# Fitting a binder to a proline-rich loop and a charged strand

The site posed a mixed chemical problem. One part was a loop rich in proline and aromatic residues, which offered greasy surface and exposed backbone but few side chains to pair with. Beside it ran strands carrying both a lysine and an aspartate, so a charge that suited one could trouble the other. A binder had to cover the loop, satisfy its backbone, and place its charges with care.

The target was galectin-related protein-like, from Dipnotetrapodomorpha, and the binder was an 84-residue minibinder. Structures and outcomes alike were computed, with binding judged from predicted complexes and never measured.

Target sequence: MAENGICENADVYKGAIPGGMKPAMKIVIIGLVQSNPKRFTVTLGNSTEQEVDIGFQLEVNFQEKVAIRNAKISGKWGLQEKNIPYFPFSPGDTFKMEIICEHQCLRVLVDRQKLCDFAHRVDMQTLTVLKINGDVQLTKVA

Starting binder, the first template: QKLSDKYKYLKKSQKINYKGYTFHFFDAQRVKDGETVWWAIAEKGGKYYVSPDGNVNVQNFSEKKAVEASSYDEAYAILKKALQ

The predicted pose of the binder on its target:
Amino acid sequence: MAENGICENADVYKGAIPGGMKPAMKIVIIGLVQSNPKRFTVTLGNSTEQEVDIGFQLEVNFQEKVAIRNAKISGKWGLQEKNIPYFPFSPGDTFKMEIICEHQCLRVLVDRQKLCDFAHRVDMQTLTVLKINGDVQLTKVA
Amino acid sequence: QKLSDKYKYLKKSQKINYKGYTFHFFDAQRVKDGETVWWAIAEKGGKYYVSPDGNVNVQNFSEKKAVEASSYDEAYAILKKALQ
Repeated sequence: MAENGICENADVYKGAIPGGMKPAMKIVIIGLVQSNPKRFTVTLGNSTEQEVDIGFQLEVNFQEKVAIRNAKISGKWGLQEKNIPYFPFSPGDTFKMEIICEHQCLRVLVDRQKLCDFAHRVDMQTLTVLKINGDVQLTKVA
Repeated sequence: QKLSDKYKYLKKSQKINYKGYTFHFFDAQRVKDGETVWWAIAEKGGKYYVSPDGNVNVQNFSEKKAVEASSYDEAYAILKKALQ
């Protein structure tokens, strides 16, 4: 019996962002979607490790073709934002994701088209750790 | 451009080409929670279609559910009225 149905790799990437995110900073993620993918996540959090505080999470679900954005603050998930103008990820294809920090939001582009804007729910300077996990292989994270 | 008490602005944002359509996207910021909602005018073969709901996904778009217009300007006017 295939319990849970999701193969969670350990963090595919974990990296520090010294001083946290600031306006005009940009994270570039270049990856390859696996051939039979179920999900992957991109998270920006802090280093406290208390109750897995997450200032921004983007969770891609390939079956539902959604990219769910949320934040977990003091152990509680907030309001989900899942609407997107298009689903840009295909099994076996490469992608380039950019997360651009602006004064009012994190702007997410995939292959140079805007996927979403996520209004800041925490002080952007507390976004000091980037984690990526799930059904992707990474070529570059900068 | 100011829209109504419910939306702060309507701003042209991006174009997405999909299955022969050009989708002209417009961002509106909802007053009550600051969330960005987007709308689209789909264009194909000289015809224009205004999506019936916000947060348009081009991959789920249906002409049958859209409001047809004969020009971009007419489509834009329909969009603005829907956001009142």

On the target, the loop ran from L79 to F87 and the strand residues from Q113 to A119. The binder met them with three strands and a later loop, residues 55 to 59.

## Strands 1 to 3 beside K114, P85 and E81

The first candidate carried Q14H and F25D. Q14, on strand 1 of the binder, packed against target K114 and hydrogen-bonded through its side chain to that residue's backbone; F25, on strand 2, packed on target P85. The pair likely made the binder much looser than the template. The model settled on no reliable placement for either new side chain. A charged aspartate probably suited the greasy face of P85 poorly.

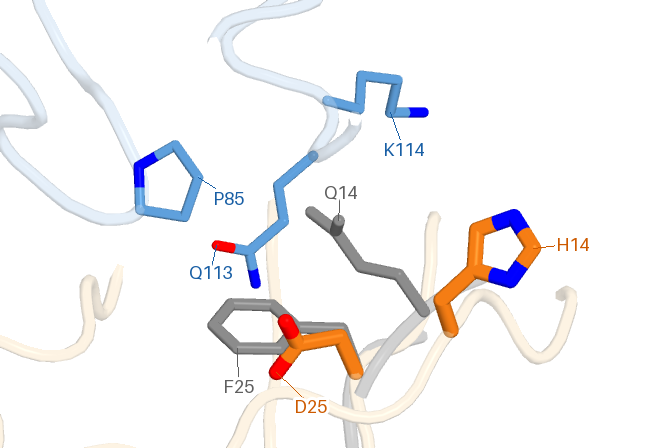
Close-up of Q14H and F25D laid onto the earlier design's pose, with the old side chains gray, the new ones orange and target residues P85, Q113 and K114 blue. Dashes in these pictures mark polar contacts in a single prediction; the description keeps to bonds found in a majority of the models.

Next came E35R with N55S. E35, on strand 3, sat near target E81, acid beside acid, while N55, in the binder's loop, packed on target N83. The swaps were predicted to leave the binder's hold on the target far looser than the template's. Neither new residue had a dependable pose. Arginine should have eased the like charges at E81, so the known contacts do not explain the result.

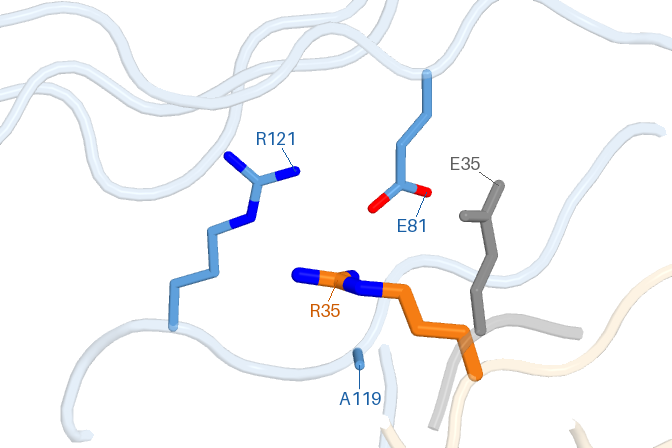
Close-up of E35R laid onto the earlier design's pose, with target residues E81, A119 and R121.

## The binder loop over I84 to F87

The next candidate combined N57Y and Q59M, both in the binder's loop. N57 hydrogen-bonded to the backbone of target I84 and packed on P85; Q59 packed on target Y86 and F87 and hydrogen-bonded to the backbone of F87. The predicted effect on binding was strongly detrimental. The pose shifted: Y57 now bonded to the backbone of target K65 and packed on I84, P85 and Y86, but M59 made only slight contact with K65 and F87. Binder Q14 also lost its packing on target K114, and D27 moved away from target D117. Methionine could not replace the amide's hydrogen bond, a likely part of the cost.

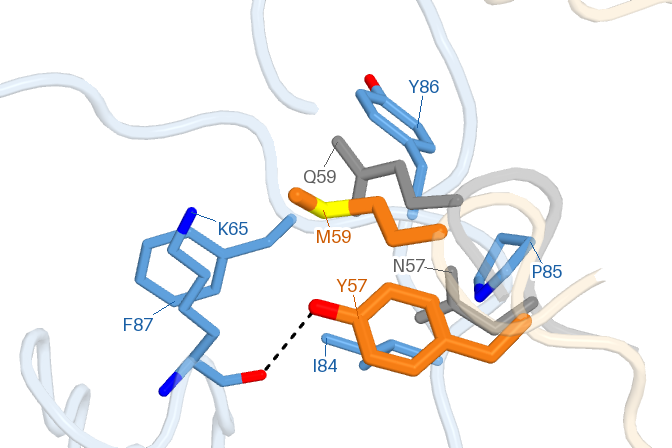
Close-up of N57Y and Q59M, with target residues K65, I84, P85, Y86 and F87.

Q14I and N55H followed, replacing the strand 1 amide at target K114 and the loop asparagine packed on target N83. This candidate was likely a much looser binder than the template. The new contacts could not be read with confidence. Isoleucine's side chain cannot hydrogen-bond, so the link to the backbone of K114 was presumably lost.

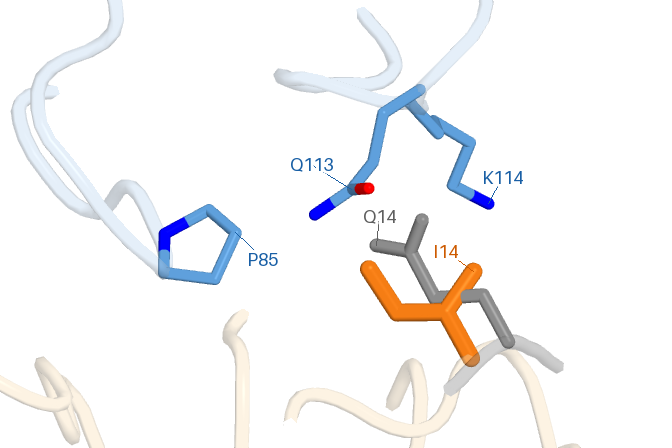
Close-up of Q14I, with target residues P85, Q113 and K114.

N57S and Q59M returned to the loop, where N57 held the backbone of target I84 and Q59 that of F87. The pair was predicted to leave the hold on the target far looser than before. No trustworthy pose emerged for S57 or M59. As in the earlier candidate with M59, the missing amide at that position probably mattered.

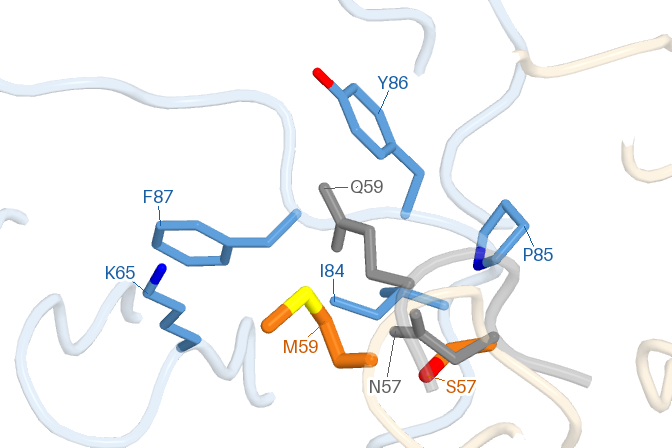
Close-up of N57S and Q59M, with target residues K65, I84, P85, Y86 and F87.

Another loop candidate paired N57I with V58D. N57 had the same side-chain bond to I84 and packing on P85, while V58 met target P85 through a backbone-to-backbone hydrogen bond. The effect on predicted binding was heavily detrimental. Both replacements lacked a confident placement. Isoleucine had no polar group to renew the bond to I84, which may account for some of the loss.

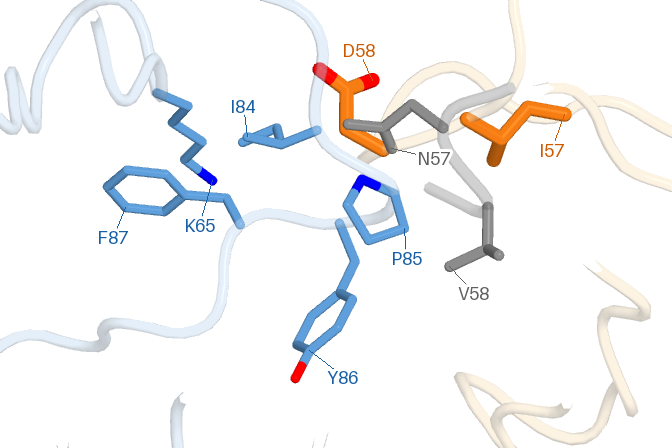
Close-up of N57I and V58D, with target residues K65, I84, P85, Y86 and F87.

## Charge on strand 2, tryptophan on strand 3

D27P and V56T came next. D27, on strand 2, formed a salt bridge with target K114, though it also lay near the like charge of target D117; V56, in the binder's loop, only grazed target I84 and P85. Together the swaps likely made the binder much looser than the template. Neither residue's new contacts were resolved. Proline has no side-chain charge to pair with K114, so the salt bridge could not have survived.

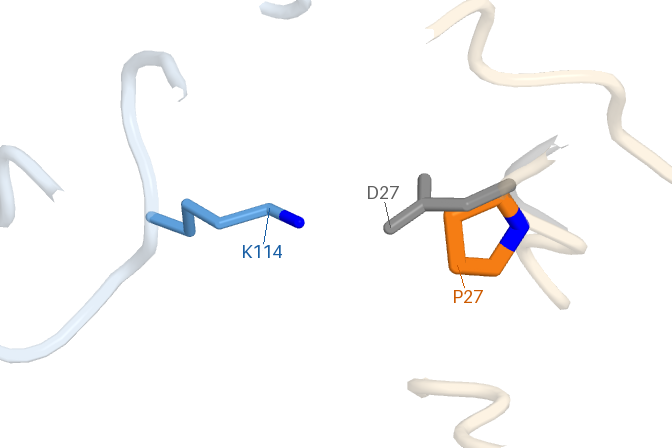
Close-up of D27P laid onto the earlier design's pose, with target residue K114.

W38F and N57D touched two parts of the interface. W38, on strand 3, packed across target N83, I84 and P85, and N57 held the backbone of I84 and packed on P85. The candidate was predicted to grip the target more loosely than the template, a plain loss rather than a large one. F38 kept all three packing partners and added target C116, and binder S13 gained a hydrogen bond to K114. D57, however, made only faint contact with I84, P85 and Y86. The lost hydrogen bond at I84 may have outweighed the gains.

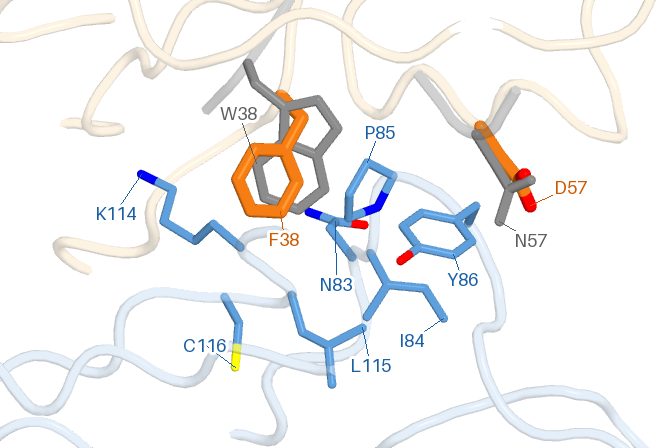
Close-up of W38F and N57D, with target residues N83, I84, P85, Y86, K114, L115 and C116.

## Side-chain size at positions 14, 16, 35 and 59

Q14N and Q59R changed two amides that each bonded to target backbone, Q14 at K114 and Q59 at F87. The predicted effect on binding was severely detrimental. The model gave no firm position for N14 or R59. Asparagine keeps the amide but is shorter than glutamine, so it may not have reached K114 as well.

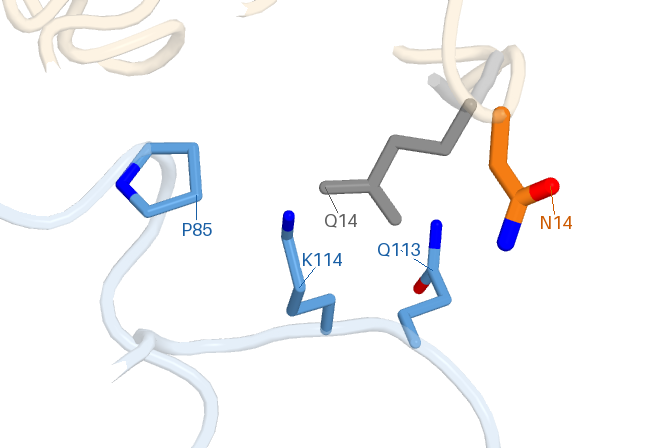
Close-up of Q14N laid onto the earlier design's pose, with target residues P85, Q113 and K114.

I16F was joined by E35D. I16, on strand 1, packed on target P85 and Y86; E35 faced the like charge of target E81. This candidate was likely a far looser binder than the template. Neither side chain could be placed reliably. Phenylalanine is bulkier than isoleucine and may not have fitted the space beside P85 and Y86.

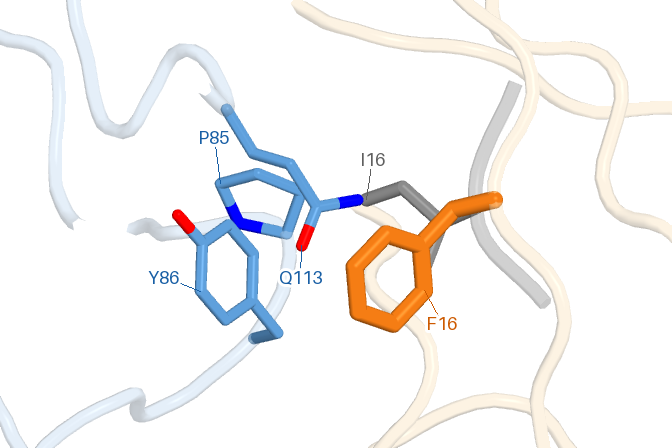
Close-up of I16F laid onto the earlier design's pose, with target residues P85, Y86 and Q113.

V56I and Q59N stayed within the binder's loop. V56 had only slight contact with target I84 and P85, while Q59 packed on Y86 and F87 and bonded to the backbone of F87. The swaps were predicted to leave the hold looser than the template's, again a plain loss. I56 touched the loop as lightly as valine had, but N59 only brushed F87. The shorter amide probably fell short of its former partners.

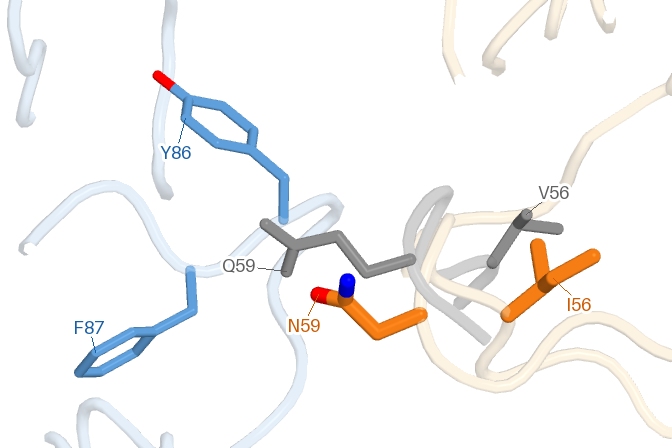
Close-up of Q59N and V56I, with target residues Y86 and F87.

Q14R and I16A both altered strand 1, where Q14 met target K114 and I16 packed on target P85 and Y86. Their predicted combined effect was strongly detrimental. No clear pose was available for either. Arginine would have brought a positive charge towards that of K114, a plausible source of strain.

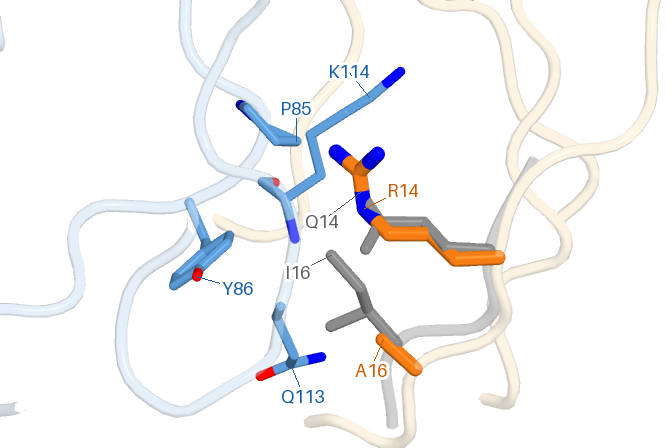
Close-up of Q14R and I16A laid onto the earlier design's pose, with target residues P85, Y86, Q113 and K114.

I16V and E35L shortened the strand 1 isoleucine and replaced the strand 3 acid near target E81 with a greasy residue. The pair likely made the binder much looser than the template. The positions of V16 and L35 remained uncertain. Leucine removed the like charge at E81, so the contacts again do not explain the outcome.

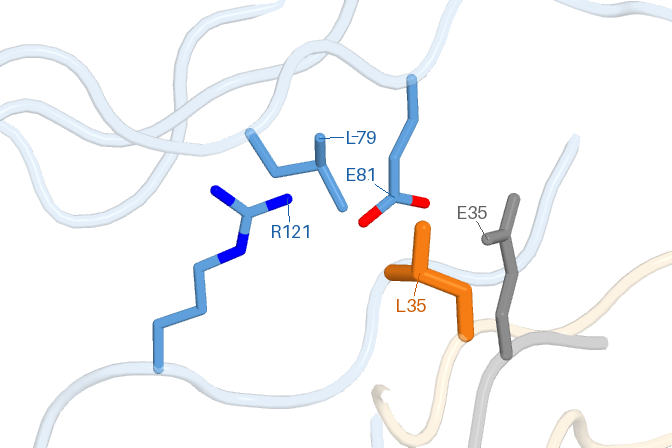
Close-up of E35L, with target residues L79, E81 and R121.

## Strand 2 at P85 and the edge of strand 3

F25M and S51M formed the next candidate. F25 packed on target P85 from strand 2, while S51, in a binder loop, had no steady contact with the target. The swaps were predicted to leave the hold on the target tighter than the template's, so both were carried forward. M25 still packed on P85, M51 remained without a steady contact, and the backbone of W38 gained a hydrogen bond to target N83. Methionine kept a greasy surface against the proline, but the contacts do not show which swap helped.

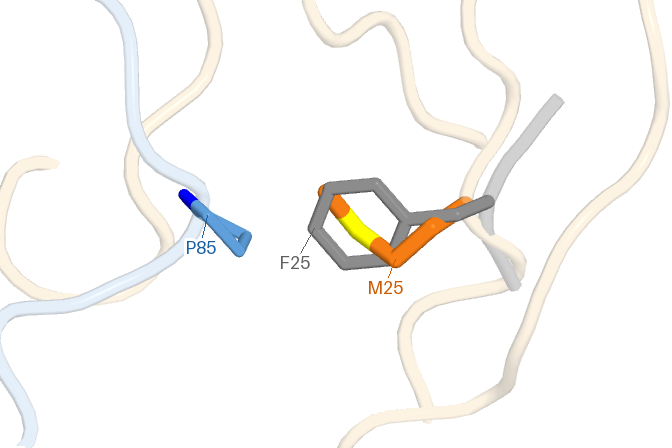
Close-up of F25M, with target residue P85.

On this new template, W38F and N57D were tried again. W38 now packed on target N83, I84, P85 and K114, with a backbone hydrogen bond to N83 and a side-chain one to the backbone of L115; N57 packed on P85. The predicted effect on binding was strongly detrimental. Neither F38 nor D57 had a settled pose this time. Phenylalanine cannot make tryptophan's side-chain hydrogen bond, so the link to L115 was probably forfeited.

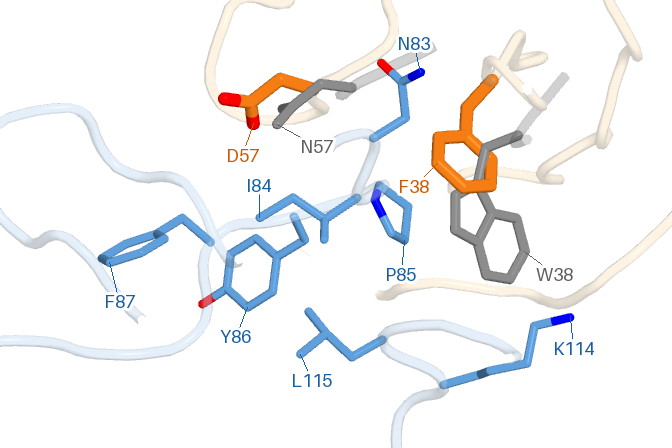
Close-up of W38F and N57D, with target residues N83, I84, P85, Y86, F87, K114 and L115.

G34L and E35Q sat side by side at strand 3. G34 had no steady target contact; E35 packed on target E81 and hydrogen-bonded through its side chain to the backbone of K82 and N83. This candidate was likely a tighter binder than the template, and it became the new one. L34 only grazed target A119, and Q35 kept its packing on E81 without the two hydrogen bonds. Elsewhere, binder D33 packed on target L79, the backbone of V56 bonded to N83, and the side chain of N57 bonded to the backbone of I84. Removing a negative charge beside E81 may have helped, though G34L was never tested apart from it.

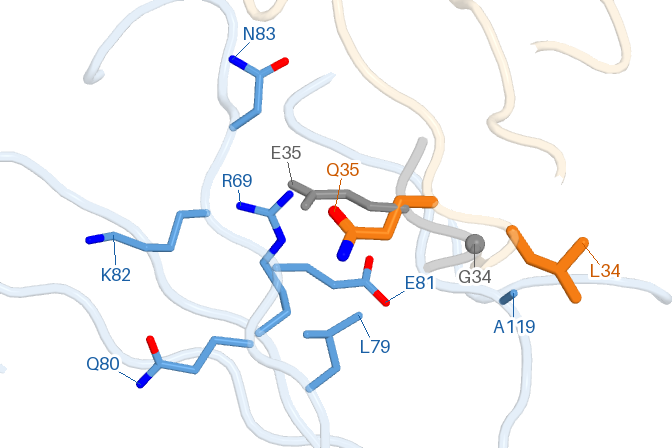
Close-up of E35Q and G34L, with target residues R69, L79, Q80, E81, K82, N83 and A119.

## Strand 1 and the loop together

I16V and Q59R were then placed on the updated template. I16 packed on target P85 and Y86; Q59 packed on Y86 and hydrogen-bonded to the backbone of F87. The swaps were predicted to leave the binder's hold far looser than before. V16 kept Y86 but lost P85, and R59 packed on target K65 instead of its old partners. Binder Q14 moved its packing from target K114 to Q113, K15 lost its backbone bond to Q113, and D33 lost L79. Arginine beside K65 put like charges together, a probable part of the penalty.

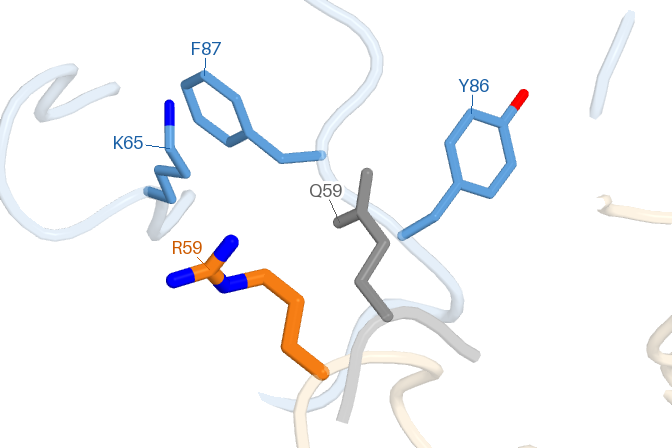
Close-up of Q59R, with target residues K65, Y86 and F87.

The overall best was therefore the template carrying F25M, S51M, G34L and E35Q, predicted to bind far more tightly than the starting design.

Final binder: QKLSDKYKYLKKSQKINYKGYTFHMFDAQRVKDLQTVWWAIAEKGGKYYVMPDGNVNVQNFSEKKAVEASSYDEAYAILKKALQ

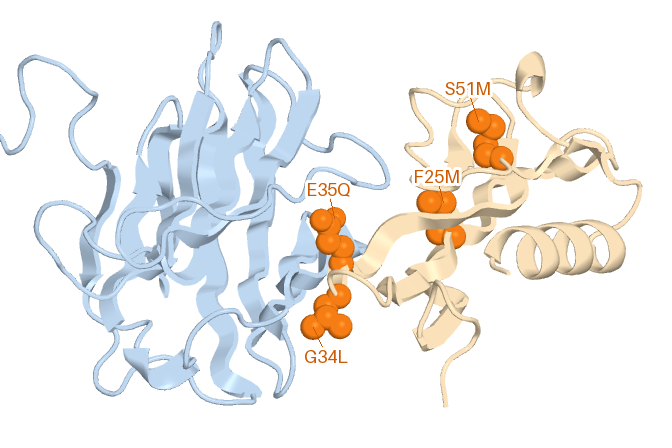
The whole final complex, with the target pale blue, the binder pale orange and the side chains that differ from the start shown as orange spheres.

## What this target wants from a binder

The predictions favor a binder that covers target P85 and Y86 with fitted greasy side chains and holds the nearby backbone with polar ones. I16 served the first need: phenylalanine, alanine and valine all came with large losses, though always alongside another swap. Position 25 accepted methionine against P85, while the candidate with aspartate there fared badly. W38 is best kept for its broad packing and its bond to L115, although phenylalanine was only tested together with N57D.

Glutamine at 14 and 59 and asparagine at 57 supplied side-chain hydrogen bonds to the backbone of K114, F87 and I84. Every replacement tried at these positions came in a losing candidate, so the predictions favor keeping both the amide and its length, with the caveat that no swap was tested alone. The backbone bonds from residues 55, 56 and 58 to N83 and P85 are also worth preserving.

Charge needs care. An acid at 27 suits K114 despite D117 nearby, while added positive charge near K114 or K65 looks risky. Beside E81, neutral glutamine appeared in a winning pair, whereas arginine, aspartate and leucine all appeared in losing ones. That makes glutamine the favored choice at 35, but its own share of the gain remains unsettled.